The target is a NusB/RsmB/TIM44 domain-containing protein from Gammaproteobacteria.

Target sequence: MSKNLSKHKIVVKTRECIVQAIYQIFMEDTIVSDLIDQFRAEVNEKKIDYQFMKKRLDNFEENKVDFTVLIENENSNEQLQVIDKSILAYALVEKNINEIPKEVVIDECIRLAKKFSNEKAYKYVNAKADILYDL

Starting minibinder: MDEEKIIKILRLFLRELELAEEANPDFIKIIYRIFRRIRRRMKRLSEELGSPVIERLIKEVDEKMEELMPPYLDDDDFDDDDDDDDRRRRRR

Folding the sequences together gives this model.
């Protein structure tokens, strides 16, 4: 009877942690190595794929300025909430890494917006992620 | 991290909380957990710096968080799903 926790649950949790980590970087400008240490100290290591997470956070850290410019250009009239900006930044990371199909990334951004932002925000996140993906 | 940077971060949290006024309760829970982690670190740095400005800002964020927090979180919700104790049955 192997303890086959669904790989799906680990990936779902890992993406939630990635968005929370990106949010924390935007809010306090911390570095990825400190964030990984923080998550390892606070979250059971079997529940997060840390290799997947670190790869995405490293990509975000390398591209933060460019991603921020792209996101803010699409929302020049109003300041996005930082959580919505974090979800859009995650989409740009996945586009840049190019391991996961666009449709899967956009579905996950919708789920993350429903969970962390509000139900009306998911339509804006969907439309903006789709536009950012095609740039 | 110096005093100016800590002040900037705390003011950004206050602005986020103002924008989150009608936010989803799940977001409020997540921002609370993130702020609590940051709060511990900033409190330690504030004590090293001796900064009454930082102490005041921490209190302002705490007050705003109390205004936005749900009164209680009483669900045995998923936060327990990740505890993998198989308490299906204990045999004695």
């Amino acid at each position: 009877m192997s303890k086959n926790l669904s790989k799906h649950k680990i990936v779902v949790k890992t993406r939630e942690c990635i968005v929370q980590a990106i949010y924390q970087i935007f809010m306090e400008d911390t570095i990825v190595s400190d964030l990984i240490d923080q998550f390892r100290a606070e979250v059971n290591e079997k529940k997060i794929d840390y290799q997947f997470m670190k790869k995405r956070l490293d990509n975000f850290e390398e591209n933060k300025v460019d991603f921020t410019v792209l996101i803010e250009n699409e929302n020049s009239n109003e300041q996005l909430q930082v959580i919505d900006k974090s979800i859009l930044a995650y989409a740009l990371v996945e586009k840049n890494i190019n391991e996961i199909p666009k449709e899967v990334v956009i579905d996950e951004c919708i789920r993350l917006a429903k969970k962390f932002s509000n139900e009306k925000a998911y339509k804006y996140v969907n439309a903006k992620a789709d536009i950012l993906y095609d740039l | 991290m110096d005093e100016e940077k800590i002040i900037k971060i705390l003011r950004l949290f206050l602005r986020e909380l103002e924008l989150a006024e009608e936010a989803n309760p799940d977001f409020i829970k997540i921002i609370y957990r993130i702020f609590r982690r940051i709060r511990r670190r900033m409190k330690r740095l504030s004590e090293e710096l001796g900064s009454p400005v930082i102490e005041r800002l921490i209190k302002e964020v705490d007050e705003k968080m109390e205004e936005l927090m749900p009164p209680y979180l009483d669900d045995d919700d998923f936060d327990d799903d990740d505890d993998d104790d198989d308490r299906r049955r204990r045999r004695r």

All structures and binding effects here are computed predictions, which only experiments could confirm.

## Arginine at position 38

What does I38R, in the binder's second helix, do to the starting design? Predicted binding is unchanged. The isoleucine rests against target E28, and arginine keeps that contact while adding a salt bridge to E28 and a hydrogen bond to target Q24. However, the pose shifts: binder N24 loses its hydrogen bond to the backbone of target K114, and binder I31 leaves target Y23. The gains and losses may cancel. The starting design remains the template, the best design so far.

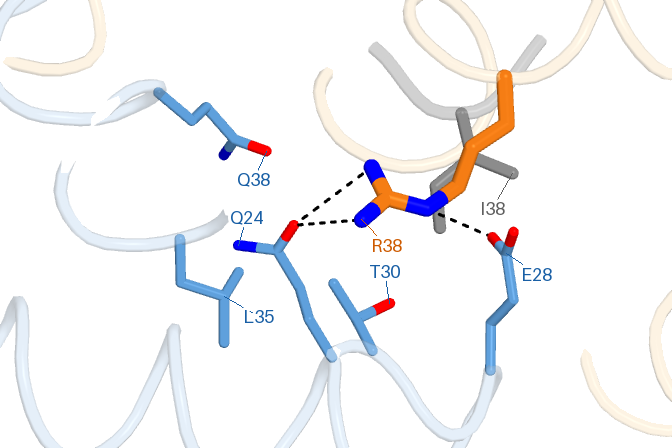
I38R beside target Q24, E28 and Q38, with the old side chain gray, the new one orange and target residues blue. These views use one predicted model apiece and draw its polar contacts as dashes; the text follows the consensus of the predictions, so the two can differ.

## Positions 30 and 88

How does the binder fare with I30M in the second helix and R88K in its tail? This pair improves predicted binding. I30 lies against target Q20 and F116, while the longer, more flexible methionine also reaches Y23 and I83. Neither residue at position 88 holds a steady contact. Fuller packing of this largely hydrophobic patch is the likely explanation, although the mutations are not tested apart. Both enter the template.

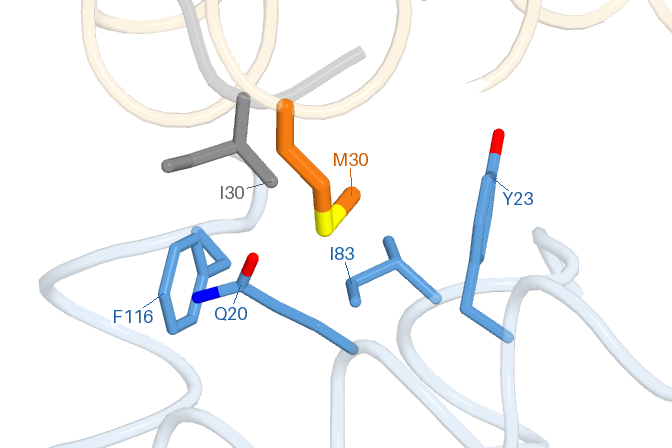
I30M among target Q20, Y23, I83 and F116.

## Positions 34 and 85

What follows from I34A, a helical turn further along, together with D85E in the tail? Predicted binding is reduced, and the template stays. Alanine still touches target Y23 and Q24, as isoleucine does, but offers less surface to bury. In the tail, a faint contact with target K47 disappears. Either change could contribute, and the contacts do not settle which.

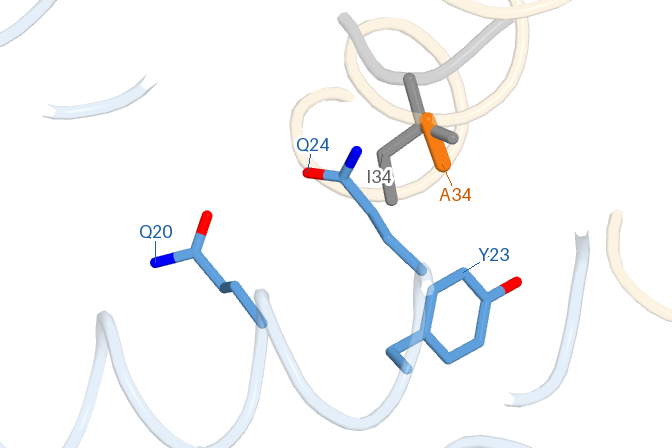
I34A next to target Q20, Y23 and Q24.

## Positions 34 and 88

Suppose position 34 grows instead, with I34Y accompanied by K88L? This variant also has reduced predicted binding and is set aside. Tyrosine keeps target Y23 and Q24, extends to M27 and E28, and hydrogen-bonds to E28, while position 88 stays free of steady contacts. But the pose moves, and binder F27 comes away from target Y23. The bulky ring may win its new contacts at the expense of the surrounding fit.

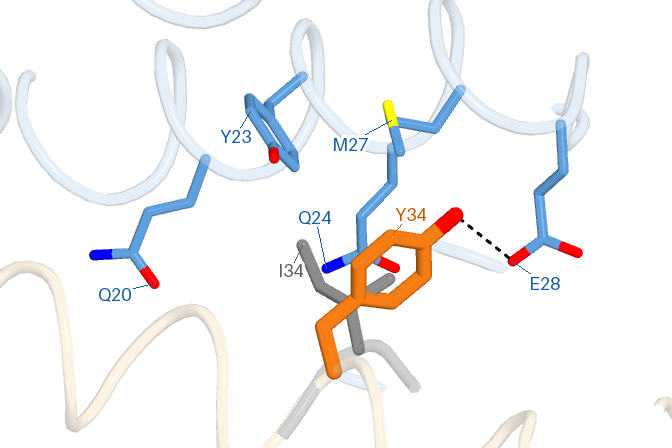
I34Y with target Y23, Q24, M27 and E28.

## Positions 27 and 34

What happens when F27M and I34E are combined in the second helix? The result is reduced predicted binding, so neither is kept. The binder's phenylalanine sits against target Y23, I83 and F116; methionine retains only F116 of these and meets Q81 and S117 instead. Glutamate at 34 keeps isoleucine's neighbors, target Y23 and Q24, but brings a negative charge close to target E28. Both repulsion and poorer hydrophobic packing are plausible causes.

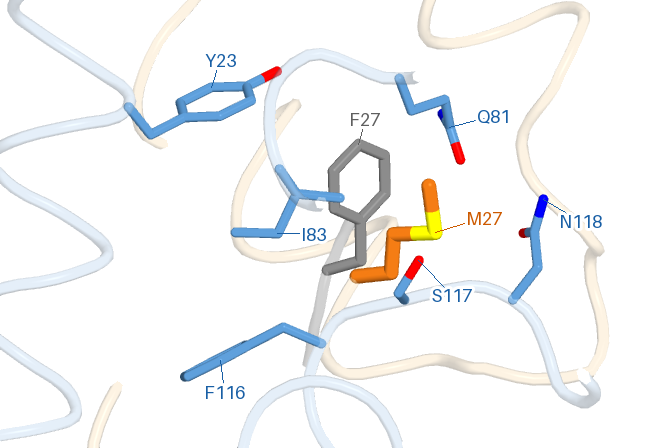
F27M near target Y23, Q81, I83, F116 and S117.

## Lysine at position 37

Does R37K, a swap of positive side chains in the second helix, matter? It leaves predicted binding unchanged. Arginine hydrogen-bonds to target Q24 and Q38 and forms a salt bridge with E42. Lysine gives up the hydrogen bonds but still lies against Q38 and pairs with E42, suggesting that the charge counts for more than arginine's particular shape. The template keeps R37.

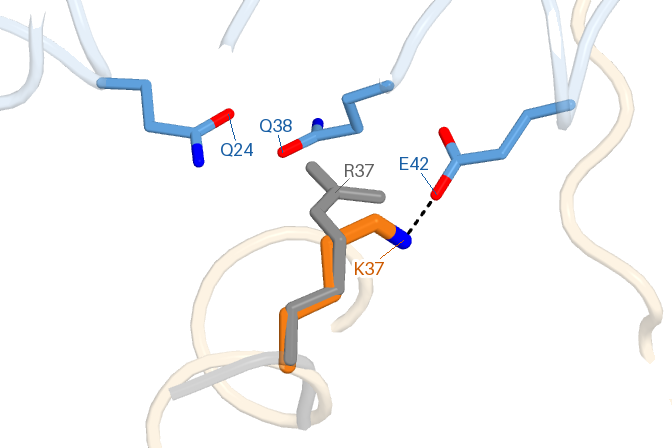
R37K facing target Q24, Q38 and E42.

## Alanine at position 16

What about E16A, in the binder's first helix? Predicted binding is greatly reduced. The glutamate nestles among target Y23, M27 and V82, hydrogen-bonding to Y23 and to the backbone of V82. Alanine can form neither side-chain bond and only grazes Y23. Binder I9 gains contact with target M27, but binder D26 leaves target F116, binder F27 leaves target Y23, and binder R37 loses its bond to target Q38. E16 seems to help seat both helices, and it stays.

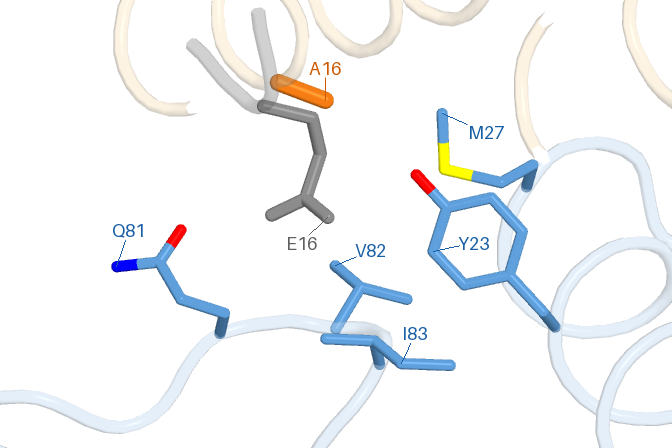
E16A amid target Y23, M27 and V82.

## Positions 12 and 34

How does I34A behave when paired with L12R in the first helix? This time predicted binding is unchanged. Arginine preserves leucine's contact with target M27 and adds a hydrogen bond to its backbone, while alanine keeps target Y23 but loses Q24. Binder R36 also gains a salt bridge to target E42, and binder R37 meets target F39. These additions may offset the smaller side chain, or I34A may simply cost little. Neither mutation is carried forward.

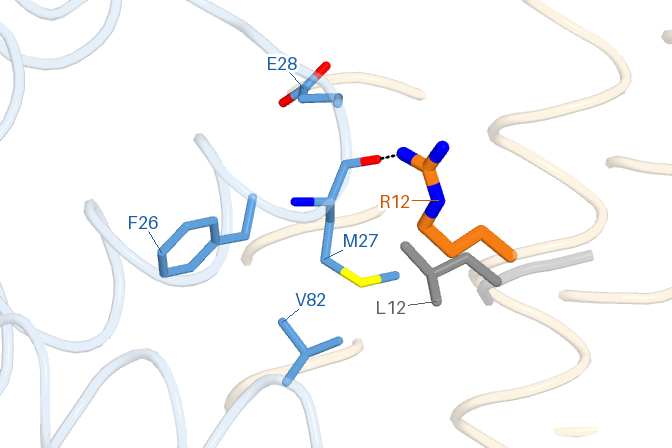
L12R alongside target F26, M27 and E28.

## Positions 5 and 23

What comes of K5R in the first helix with A23K in the following loop? Again predicted binding is unchanged, and the template stands. Arginine makes the same salt bridge to target D29 as lysine. Binder A23 has no lasting contact, whereas lysine there hydrogen-bonds to target Q81 and touches I83 and S117. The contacts do not explain why this brings no gain.

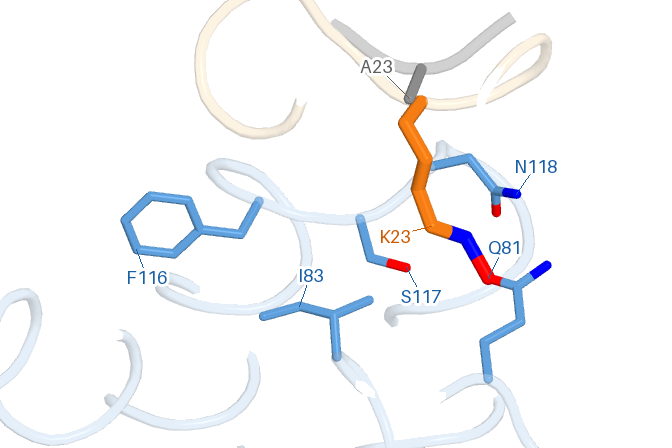
A23K near target Q81, I83 and S117.

## Positions 13 and 27

What if each of these helices has a phenylalanine replaced, through F13Y and F27L? Predicted binding is improved, and both mutations join the template. Tyrosine keeps the ring against target M27, and also touches E28 and hydrogen-bonds to it, a natural role for a hydroxyl beside a carboxylate. Leucine lets go of target Y23 but retains the hydrophobic I83 and F116.

The pose adjusts too. Binder N24 settles against target K115 and F116, and binder I34 reaches target Q20, while binder M30 loses target I83 and binder R41 loses its salt bridge to target E28. The benefit cannot be assigned to either mutation alone.

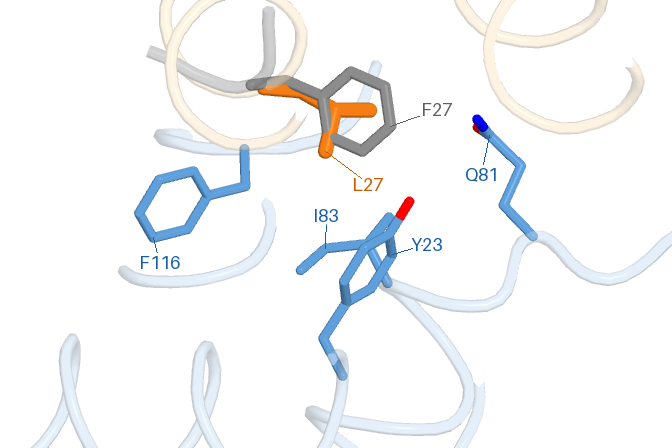
F27L with target Y23, I83 and F116.

## Alanine at position 85

Does it matter if D85A removes a charge from the tail? Predicted binding comes out unchanged. In this template, neither aspartate nor alanine engages the target steadily, so there is probably little to lose. Nearby, binder D83 picks up a salt bridge with target K47, to no evident benefit. The template retains D85.

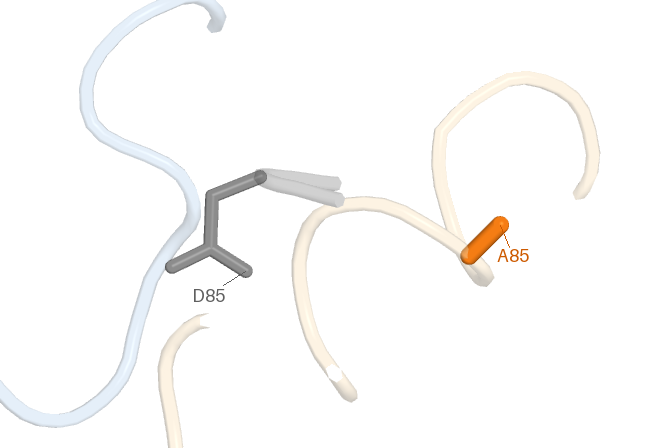
D85A, with the old binder laid onto the new pose and no target residue close enough to draw.

## Leucine at position 16

How does a hydrophobic replacement in the first helix, E16L, fare? It sharply reduces predicted binding and is dropped. Leucine might seem suited to glutamate's neighbors, target Y23, M27 and V82, but its side chain cannot hydrogen-bond to Y23 or the V82 backbone. The variant has no reliably predicted pose, so its contacts cannot be described. The site probably needs a polar partner as well as bulk.

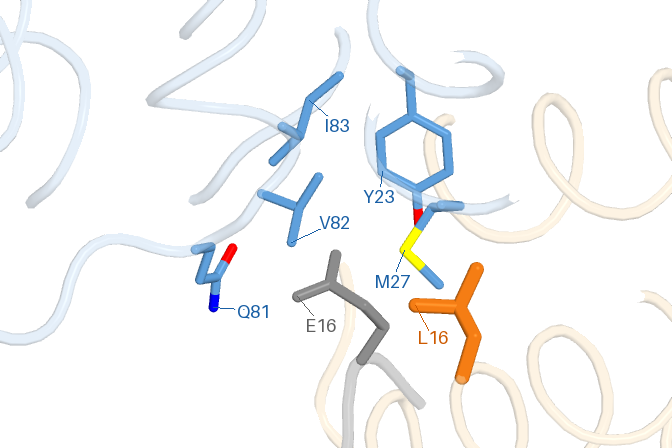
E16L in the vicinity of target Y23, M27 and V82.

## Lysine at position 16

And if E16K reverses the charge? Predicted binding is reduced, though less severely. Lysine keeps only target M27, and its amino group donates hydrogen bonds where glutamate accepts them. In the shifted pose, binder M30 regains target I83 and binder R37 bonds to target Q20 and Q24, perhaps softening the loss. Meanwhile binder K5, L19 and N24 part from target D29, Q81 and K115, respectively. The template keeps its glutamate.

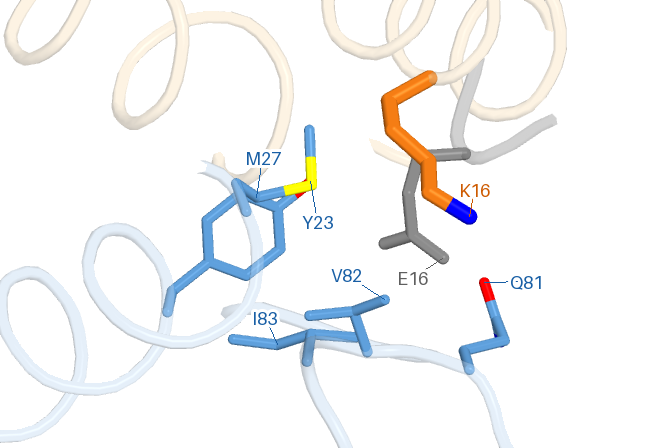
E16K beside target Y23, M27, Q81 and V82.

## Positions 24 and 82

What is the effect of N24A, in the loop between the first two helices, with D82Q in the tail? Together they leave predicted binding unchanged, and neither is adopted. The asparagine hydrogen-bonds to the backbone of target K114 and K115 and lies against K115 and F116; alanine keeps only the F116 contact. D82Q removes a marginal contact with target K47. The loop's hydrogen bonds appear dispensable, perhaps because water can replace them.

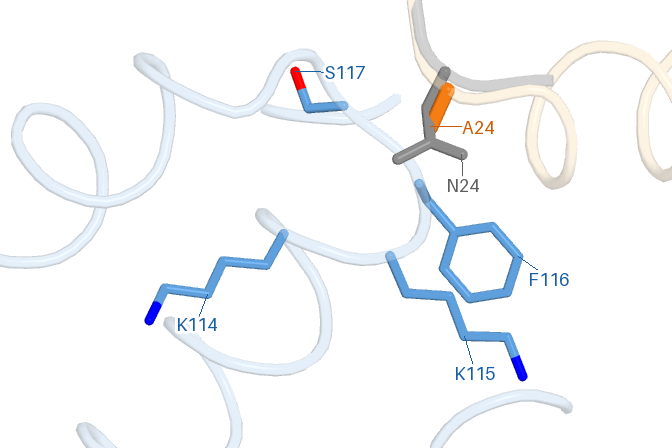
N24A near target K114, K115 and F116.

## Proline at position 24

What does N24P do in the same loop? Predicted binding is improved, and this variant becomes the template. Proline also forgoes asparagine's hydrogen bonds, but its ring fits against target K115, F116 and S117, covering more than alanine does. It may also stiffen the loop in a suitable shape. The gain comes even though binder K5 loses its salt bridge to target D29 and binder E16 draws away from target Y23.

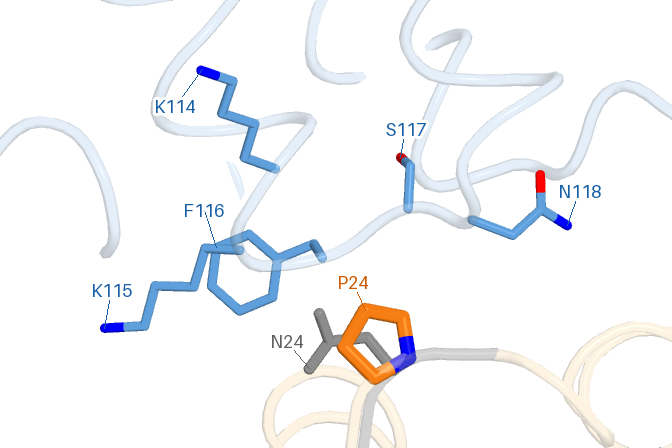
N24P against target K115, F116 and S117.

## Positions 16 and 79

How does this template respond to E16K together with D79N in the fourth helix? Predicted binding is greatly reduced, so both are discarded. Here glutamate touches target M27 and V82 and still bonds to the V82 backbone, whereas lysine holds only M27. The pose changes, separating binder L19 from target Q81 and binder P24 from target K115. Either residue at 79 merely brushes target E42 and K47. Given the earlier variants, E16K is the likelier cause, though D79N may contribute.

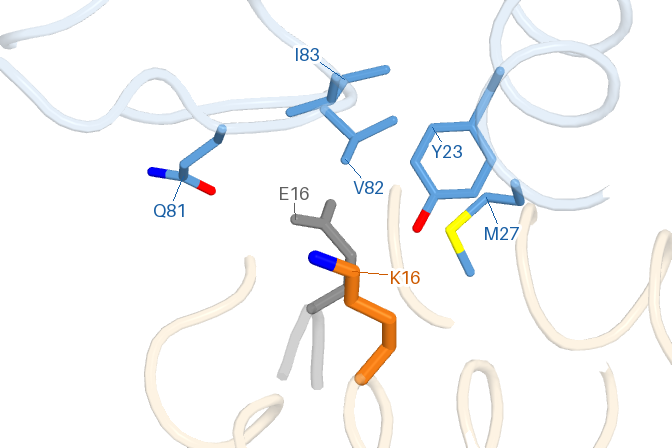
E16K with target Y23, M27, Q81 and V82.

## What the predictions favor

The best design carries F13Y, N24P, F27L, I30M and R88K. Its modelled interface is confident, and its predicted binding is greatly improved over the start.

Final sequence: MDEEKIIKILRLYLRELELAEEAPPDLIKMIYRIFRRIRRRMKRLSEELGSPVIERLIKEVDEKMEELMPPYLDDDDFDDDDDDDDRKRRRR

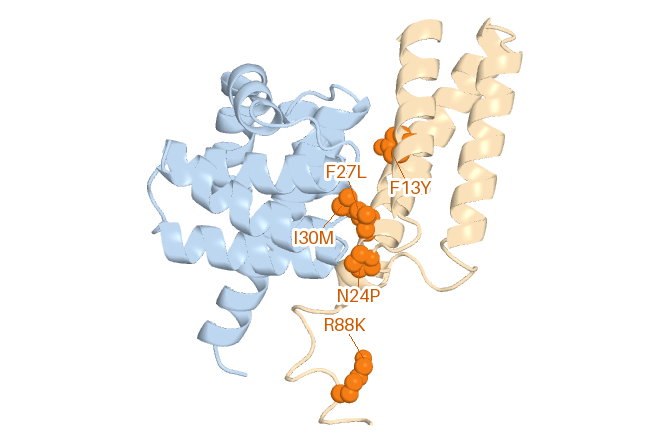
The whole final complex, with the target pale blue, the binder pale orange and side chains that differ from the start as orange spheres.

Above all, the predictions favor glutamate at binder position 16, accepting a hydrogen bond from the backbone of target V82. Alanine, leucine and lysine are all best avoided there.

Around it, they favor compact hydrophobic packing: proline at binder position 24 against target K115 to S117, leucine at 27 against target I83 and F116, and methionine at 30 against target Q20, Y23 and I83. Tyrosine at 13 appears to suit the boundary between target M27 and E28. Of these, only the proline is shown to help by itself.

Isoleucine remains the safest choice at binder position 34, where variants with a bulky ring or a negative charge near target E28 fare worse. At 37, either arginine or lysine can pair with target E42. Extra polar contacts from positions 12, 23 and 38 bring no net predicted gain, and the tail offers little steady contact. New bonds seem worthwhile only when the first two helices stay well seated on the target.